# Side-chain preferences of a nanobody modelled against heat shock protein 15

A glutamate on a β-strand of bacterial heat shock protein 15 marks the site examined here, offering both a hydrogen-bonding partner and a surface to rest against. Around it lie other strand residues, many of them charged, along with loops and a stretch of helix. The binder is a nanobody of 118 residues. All structures and binding effects described here are computed, and none has been measured.

Target sequence: MTQPAHNNAVRVDKWLWAARFFKTRSMAAKAVKGGKVHVNGHRAKASTGVKVDDRLEVTKGETAFEIDVRGLSEQRGPAARAVELYAETQASRERREAQATERRAARMSMPRPSLRPDKKQRRELRRFKQGE

Starting nanobody sequence: EVQLVESGGGLVQPGGSLRLSCAASGFTFRYALMSWVRQAPGKGLEWIGRISFLGFTDYNPSLKSLVTISRDNSKNTLYLQMNSLRAEDTATYYCARQDYRSKELDYWGQGTTVTVSS

In silico complex, binder last:
């Protein structure tokens, strides 16, 4: 990198990798191609440039992030430096925390199958599978 | 041409509830960052809150307990649910599209008036 990153745009797939949203450039590019990344409300292409103050909405698996770009990098540094590249919005953090709580509650509520469930357990198990 | 048309205003008793709607056209609503703003008679503009493409919401802390913003992208419609209304909630309510980078409200509707009175 021959220039300060804050004066140039960085390809969104490289930036996502540098900011540690994805483990590899290839995974970042695949997420972009799959429509998982929007920059300022527009679906990104791998060549889309990211600039400071851009708002990104990134879907990673079942989790969505809303972030503001605070810095640019074409290099993947340690996690402590990567978090300086963006600021996650409070709404994004709250939604992720709420979803994590819901997932934990759902796992705790899942019926445990048995060799011979009684009539009530079979009814509840059937309803769980059908209705979620 | 970008159009935002608010509706659902009117007279409501104190303690009541009201849902305002904002019909959007002339842009890709599903991806837009949208806000609600109000202006009480003789007062300045007061930002109520916003909602993003993926449904992330932020609210004015003084109004957070009274309002809920939602969207229905299949109908290109933004909603504001207001509860436990008081006389001081009497205002003209506007929906607006918000620029993602500057955060400025770049296009506004004409507004719908809510009057809270006995």
């Amino acid at each position: 990198m021959t220039q300060p990153a804050h004066n140039n745009a960085v390809r969104v797939d490289k930036w996502l990798w540098a900011a540690r949203f994805f483990k590899t450039r290839s995974m970042a590019a695949k997420a972009v191609k799959g429509g998982k990344v929007h920059v300022n409300g527009h679906r990104a292409k791998a060549s889309t440039g990211v600039k400071v103050d851009d708002r990104l909405e990134v879907t990673k698996g079942e989790t969505a992030f809303e972030i503001d770009v605070r810095g640019l990098s074409e290099q993947r540094g340690p996690a402590a430096r990567a978090v300086e590249l963006y600021a996650e919005t409070q709404a994004s953090r709250e939604r992720r925390e709420a979803q994590a709580t819901e997932r934990r509650a759902a796992r705790m509520s899942m019926p445990r199958p048995s060799l011979r469930p009684d009539k009530k357990q079979r009814r509840e198990l059937r309803r769980f599978k059908q209705g979620e | 041409e970008v159009q935002l048309v608010e509706s659902g205003g009117g007279l409501v008793q104190p303690g009541g509830s009201l849902r305002l709607s904002c019909a959007a056209s002339g842009f890709t609503f599903r991806y837009a960052l949208m806000s609600w703003v109000r202006q009480a008679p003789g007062k300045g503009l007061e930002w109520i809150g916003r909602i993003s493409f993926l449904g992330f919401t932020d609210y004015n802390p003084s109004l957070k307990s009274l309002v809920t913003i939602s969207r229905d992208n299949s109908k290109n419609t933004l909603y504001l649910q207001m509860n436990s209304l008081r006389a001081e909630d009497t205002a003209t309510y506007y929906c607006a599209r918000q620029d993602y980078r500057s955060k400025e409200l770049d296009y506004w509707g004409q507004g719908t008036t809510v009057t809270v009175s006995s």

Residues are numbered sequentially along each chain, without an antibody numbering scheme. In the starting model, the nanobody's second binding loop, CDR2, covers that glutamate, Glu57, and reaches the target helix bearing Arg95. CDR1 meets target His38, while CDR3 lies against target Asn40, Gly41, Asp54 and Arg55. Each round tests a mutation against the current lead, the best design up to that point, beginning with the starting nanobody.

## Round 1: E104A

The CDR3 mutation E104A scores below the current lead. Binder Glu104 has no persistent contact with the target, yet the alanine variant cannot be placed on it reliably. The contacts do not explain the loss, although the glutamate might help shape its own loop.

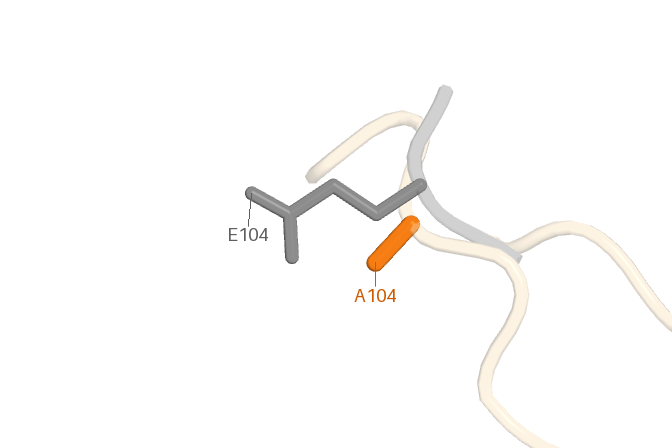
E104A overlaid on the earlier pose, with the old side chain gray and the new one orange; target residues, blue in close-ups, are too distant to appear here. The close-ups each come from a single predicted structure, whose polar contacts are dashed; the text follows the consensus of the predictions, so the two can differ.

## Round 2: S102T

S102T, also in CDR3, comes out behind in the prediction. Binder Ser102 makes no lasting target contact, and with threonine the binding geometry becomes uncertain. Threonine's branched side chain could restrict the loop, but no lost contact accounts for the result.

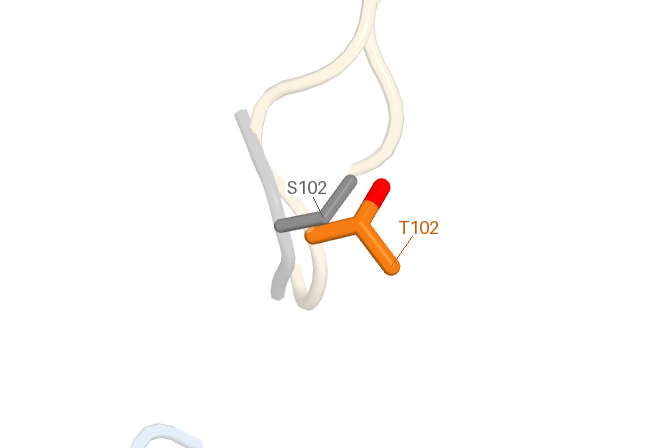
S102T laid onto the earlier pose, with no target residue near enough to draw.

## Round 3: R101Y

R101Y is predicted to diminish binding. In CDR3, Arg101 forms a salt bridge with target Asp54, hydrogen-bonds to the backbone of target Val52 and rests against Asn40. The tyrosine variant has no dependable placement. A neutral ring cannot replace the salt bridge, which probably matters more than relieving any repulsion from nearby target Lys51.

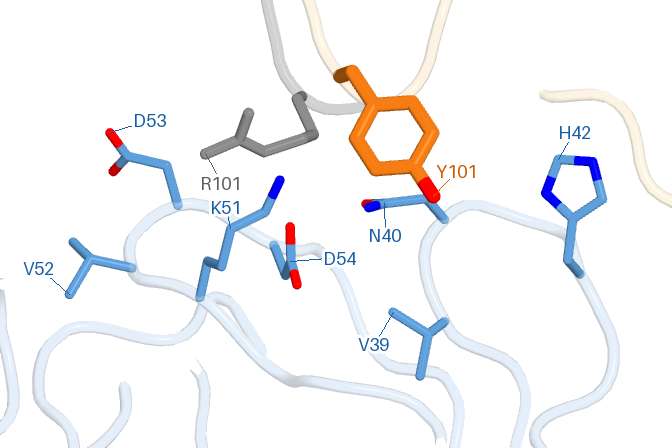
R101Y superimposed on the earlier pose, near target Asn40, Lys51, Val52 and Asp54.

## Round 4: Y100I

With Y100I, predicted affinity decreases. Binder Tyr100 lays its ring against target Asn40, Gly41 and Arg55, whereas the isoleucine variant yields no trustworthy complex. A flat ring may suit this surface better than a shorter, branched hydrocarbon.

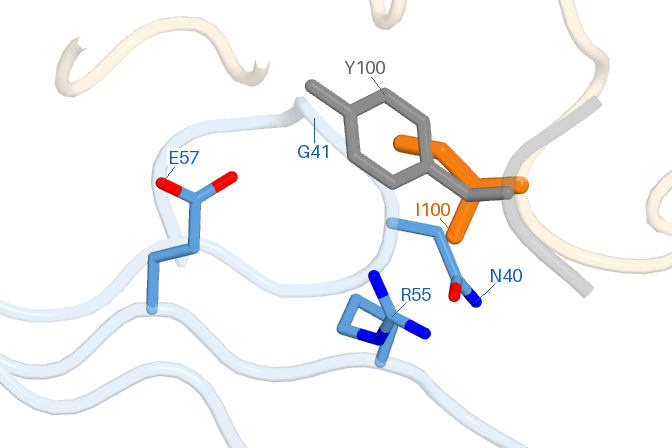
Y100I on the earlier pose, with target Asn40, Gly41, Arg55 and Glu57.

## Round 5: Y100H

Y100H brings a predicted loss. The model is too uncertain to show whether histidine keeps the packing against target Asn40, Gly41 and Arg55. Histidine is aromatic but smaller and more polar than tyrosine, so a ring alone appears insufficient.

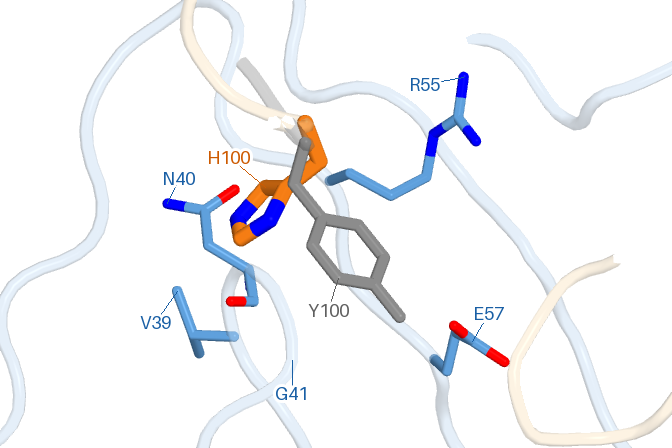
Y100H overlaid on the earlier pose, beside target Val39, Asn40, Gly41, Arg55 and Glu57.

## Round 6: Y31F

In CDR1, Y31F scores below the current lead. Binder Tyr31 leans on target His38, and removing its hydroxyl leaves the docking unresolved. The hydroxyl may favor a partly solvated position, but it makes no identified hydrogen bond to the target, so the cause remains open.

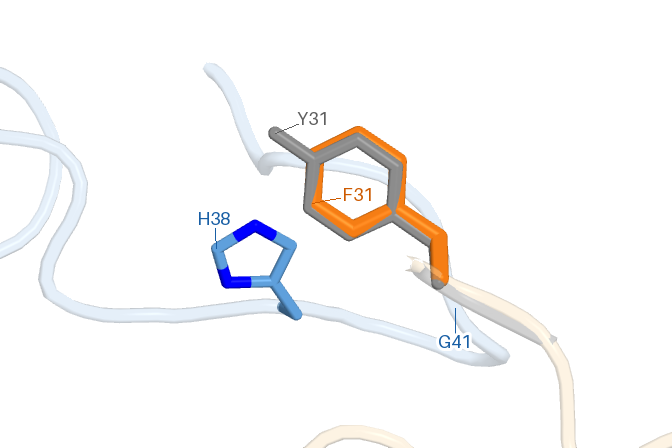
Y31F placed on the earlier pose, next to target His38 and Gly41.

## Round 7: Y100S

The Y100S variant falls behind in the prediction. Serine retains a hydroxyl but lacks the ring that covers target Asn40, Gly41 and Arg55, and no reliable arrangement emerges. Together with isoleucine and histidine, it suggests that this CDR3 position benefits from tyrosine's full size and shape.

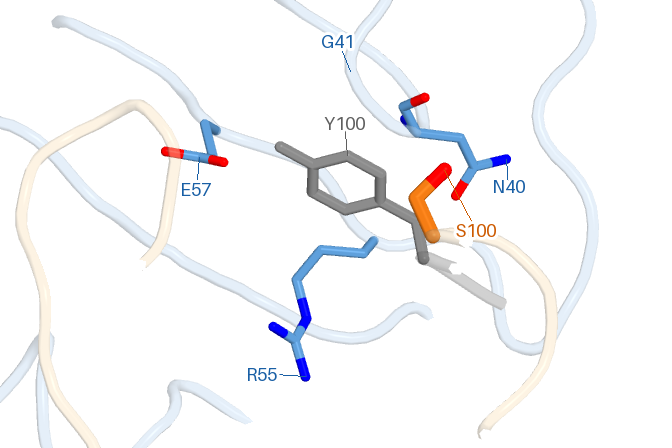
Y100S laid over the earlier pose, with target Asn40, Gly41, Arg55 and Glu57.

## Round 8: F56N

Predicted affinity decreases with the CDR2 mutation F56N. Binder Phe56 sits between the target's strand residues Ala64, Phe65 and Glu66 and its helix residues Ala91, Ser92 and Arg95. A small, polar asparagine would probably fill this space poorly, and the variant's position on the target is unclear.

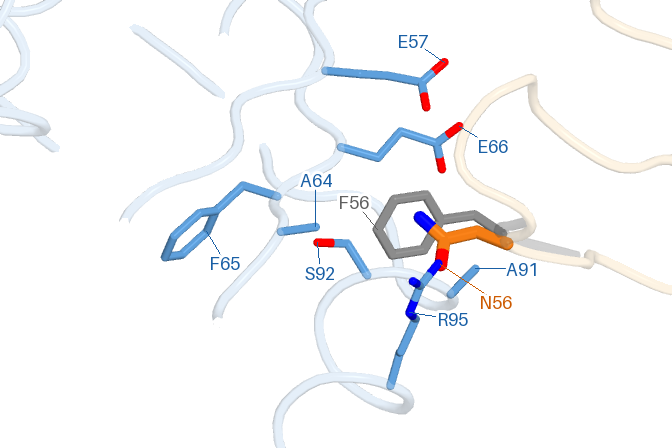
F56N on the earlier pose, among target residues including Ala64, Phe65, Glu66, Ala91, Ser92 and Arg95.

## Round 9: F53I

F53I produces a predicted loss. The ring of CDR2 Phe53 lies against target His38 and Glu57, while the isoleucine variant lacks a well-defined binding mode. Isoleucine may fit poorly in this arrangement of the complex, though one substitution cannot show that a ring is required.

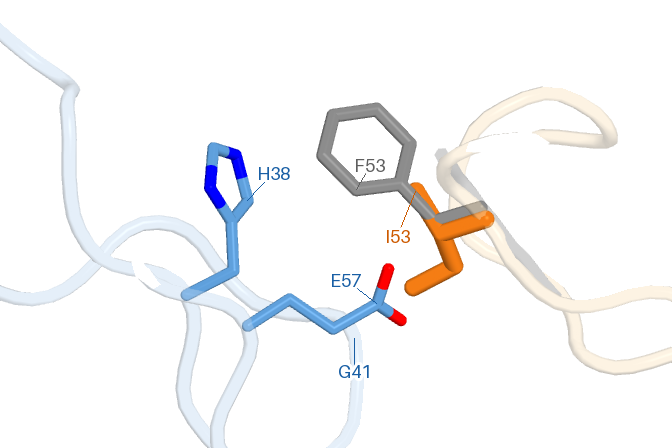
F53I superimposed on the earlier pose, with target His38, Gly41 and Glu57.

## Round 10: S52Y

S52Y is expected to diminish binding. Binder Ser52, in CDR2, hydrogen-bonds to target Glu57, and the tyrosine variant cannot be docked with confidence. Tyrosine carries its hydroxyl much farther from the backbone, so it plausibly breaks that bond and crowds its neighbors.

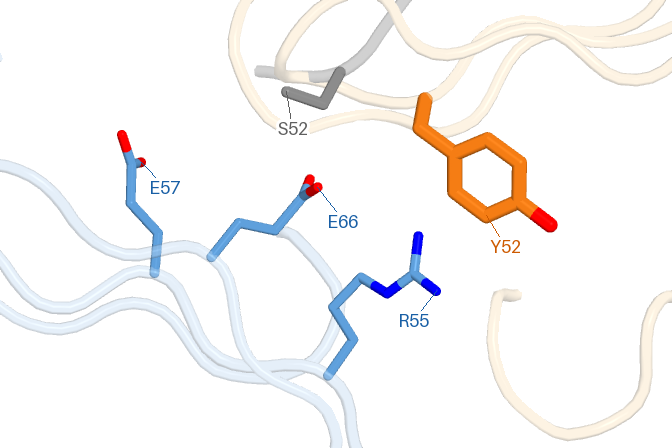
S52Y with target Arg55, Glu57 and Glu66.

## Round 11: F56L

F56L scores below the current lead, which is still the starting nanobody. Leucine preserves hydrophobic character where binder Phe56 meets the target's strand and helix, but gives no settled complex. Since asparagine also loses, this space seems to favor the breadth of a phenyl ring.

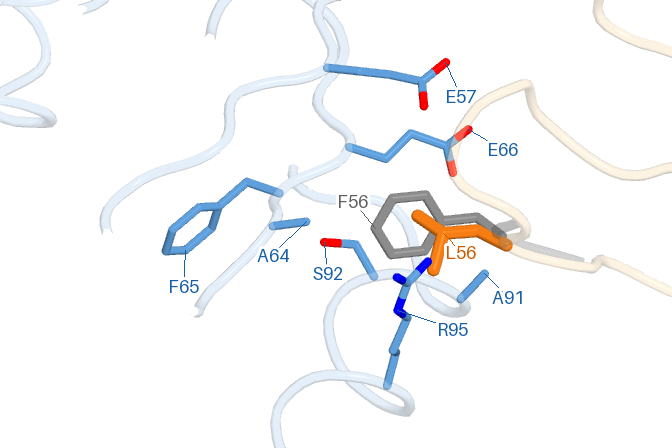
F56L overlaid on the earlier pose, with target residues including Ala64, Phe65, Glu66, Ala91, Ser92 and Arg95.

## Round 12: G55E

G55E, in CDR2, is predicted to boost binding greatly, and the variant becomes the current lead. Binder Gly55 only grazes target Arg95, as does the new glutamate, although the nanobody shifts on the target. A negative charge may complement that arginine at a distance, or replacing glycine may stiffen the loop. No salt bridge appears at this position, and its contacts do not explain so large a gain.

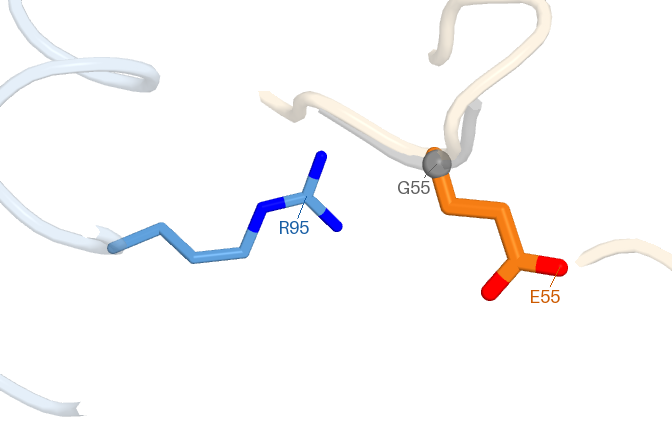
G55E near target Arg95, with the old binder laid onto the new pose.

## Round 13: K103G

K103G comes out far behind the new lead in the prediction. CDR3 Lys103 sits close to target Arg55, so removing its positive charge might seem helpful, yet the glycine variant finds no convincing placement. The contacts offer no explanation; lysine may support the loop's conformation.

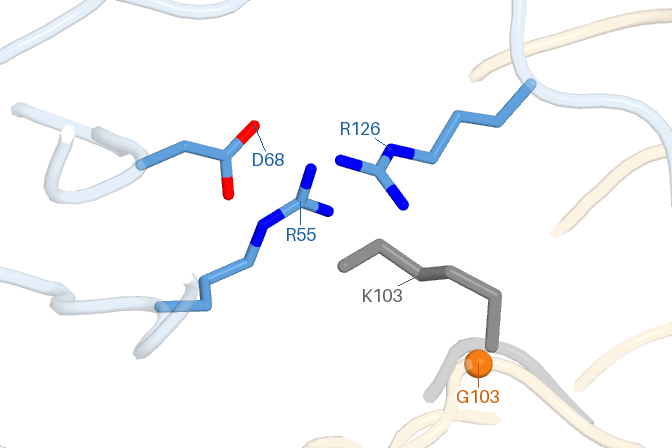
K103G on the earlier pose, with target Arg55, Asp68 and Arg126.

## Round 14: K103R

With K103R, predicted affinity decreases sharply. Arginine preserves the charge that lysine holds near target Arg55, but the modelled complex is again unreliable. Since removing and retaining the charge both lose, lysine's particular shape or flexibility may be what counts.

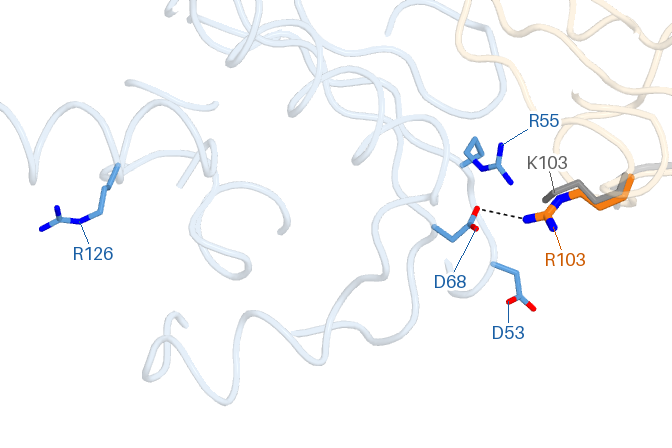
K103R with target Asp53, Arg55, Asp68 and Arg126.

## Round 15: F53V

F53V scores above the current lead and is carried forward alongside G55E. Whereas binder Phe53 contacts target His38 and Glu57, valine nestles against His38 and Gly41. Binder Tyr31 also changes partners, leaving target His38 and gaining His42. The smaller side chain may let CDR1 and CDR2 settle more comfortably against this target loop. The similar isoleucine loses in round 9, but that test lacks G55E, so either side-chain size or the altered background could explain the difference.

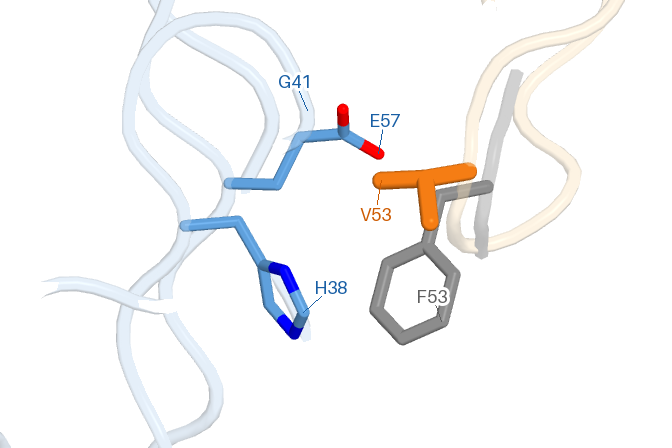
F53V with target His38, Gly41 and Glu57.

## Round 16: L54N

L54N causes a large predicted loss. In CDR2, Leu54 presses against target Glu57 and uses its backbone to hydrogen-bond with Glu57 and Arg95. Asparagine could in principle keep those bonds, but the variant's orientation is poorly determined. Leucine's nonpolar bulk may hold the backbone where they can form.

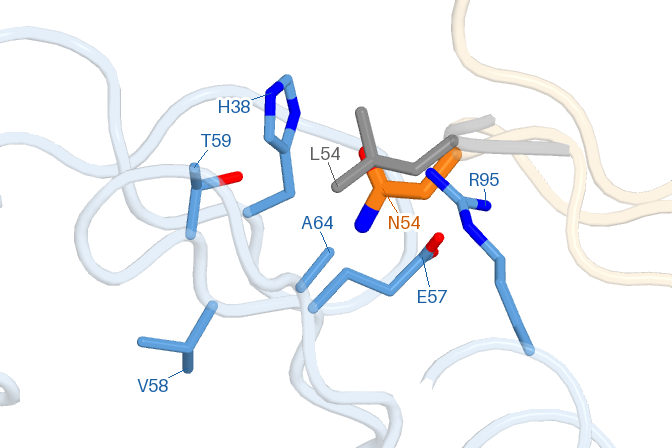
L54N laid onto the earlier pose, with target residues including His38, Glu57, Thr59 and Arg95.

## The final design

The best design overall combines G55E and F53V. It scores far above the starting nanobody, and its interface is predicted with confidence.

Final nanobody sequence: EVQLVESGGGLVQPGGSLRLSCAASGFTFRYALMSWVRQAPGKGLEWIGRISVLEFTDYNPSLKSLVTISRDNSKNTLYLQMNSLRAEDTATYYCARQDYRSKELDYWGQGTTVTVSS

Its model includes a salt bridge between binder framework Lys64 and target Glu94 that is absent at the start. Binder Phe56 now also touches target Glu57, while binder Arg101 no longer rests on target Asn40. None of these differences can be assigned to one mutation.

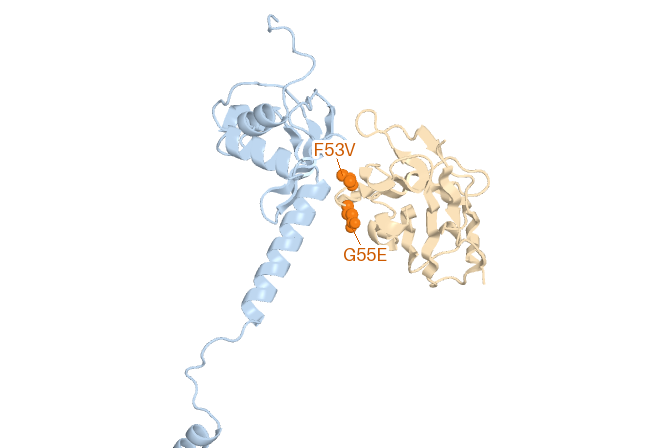
The final complex, with the target pale blue, the binder pale orange and the side chains that differ from the start as orange spheres.

## What the target wants from a binder

The predictions favor a CDR2 fitted closely around target Glu57 and against the neighboring helix. On the binder, this means a small hydrogen-bond donor at position 52, leucine at 54 and a broad hydrophobic ring at 56. Glutamate is strongly preferred to glycine at 55, and with it present, compact valine is preferred to phenylalanine at 53. Binder Arg50 pairs with target Glu66 in both the starting and final models, although no mutation tests its contribution.

In the binder's other loops, the predictions favor tyrosines at 31 and 100 against the target loop around Gly41, and arginine at 101 to reach target Asp54 and the Val52 backbone. They disfavor bulk at binder position 52, a polar amide at 54, smaller side chains at 56 or 100, and loss of the salt bridge at 101. They also favor keeping binder Ser102, Lys103 and Glu104, since even residues that look idle or electrostatically misplaced can carry a predicted cost when replaced.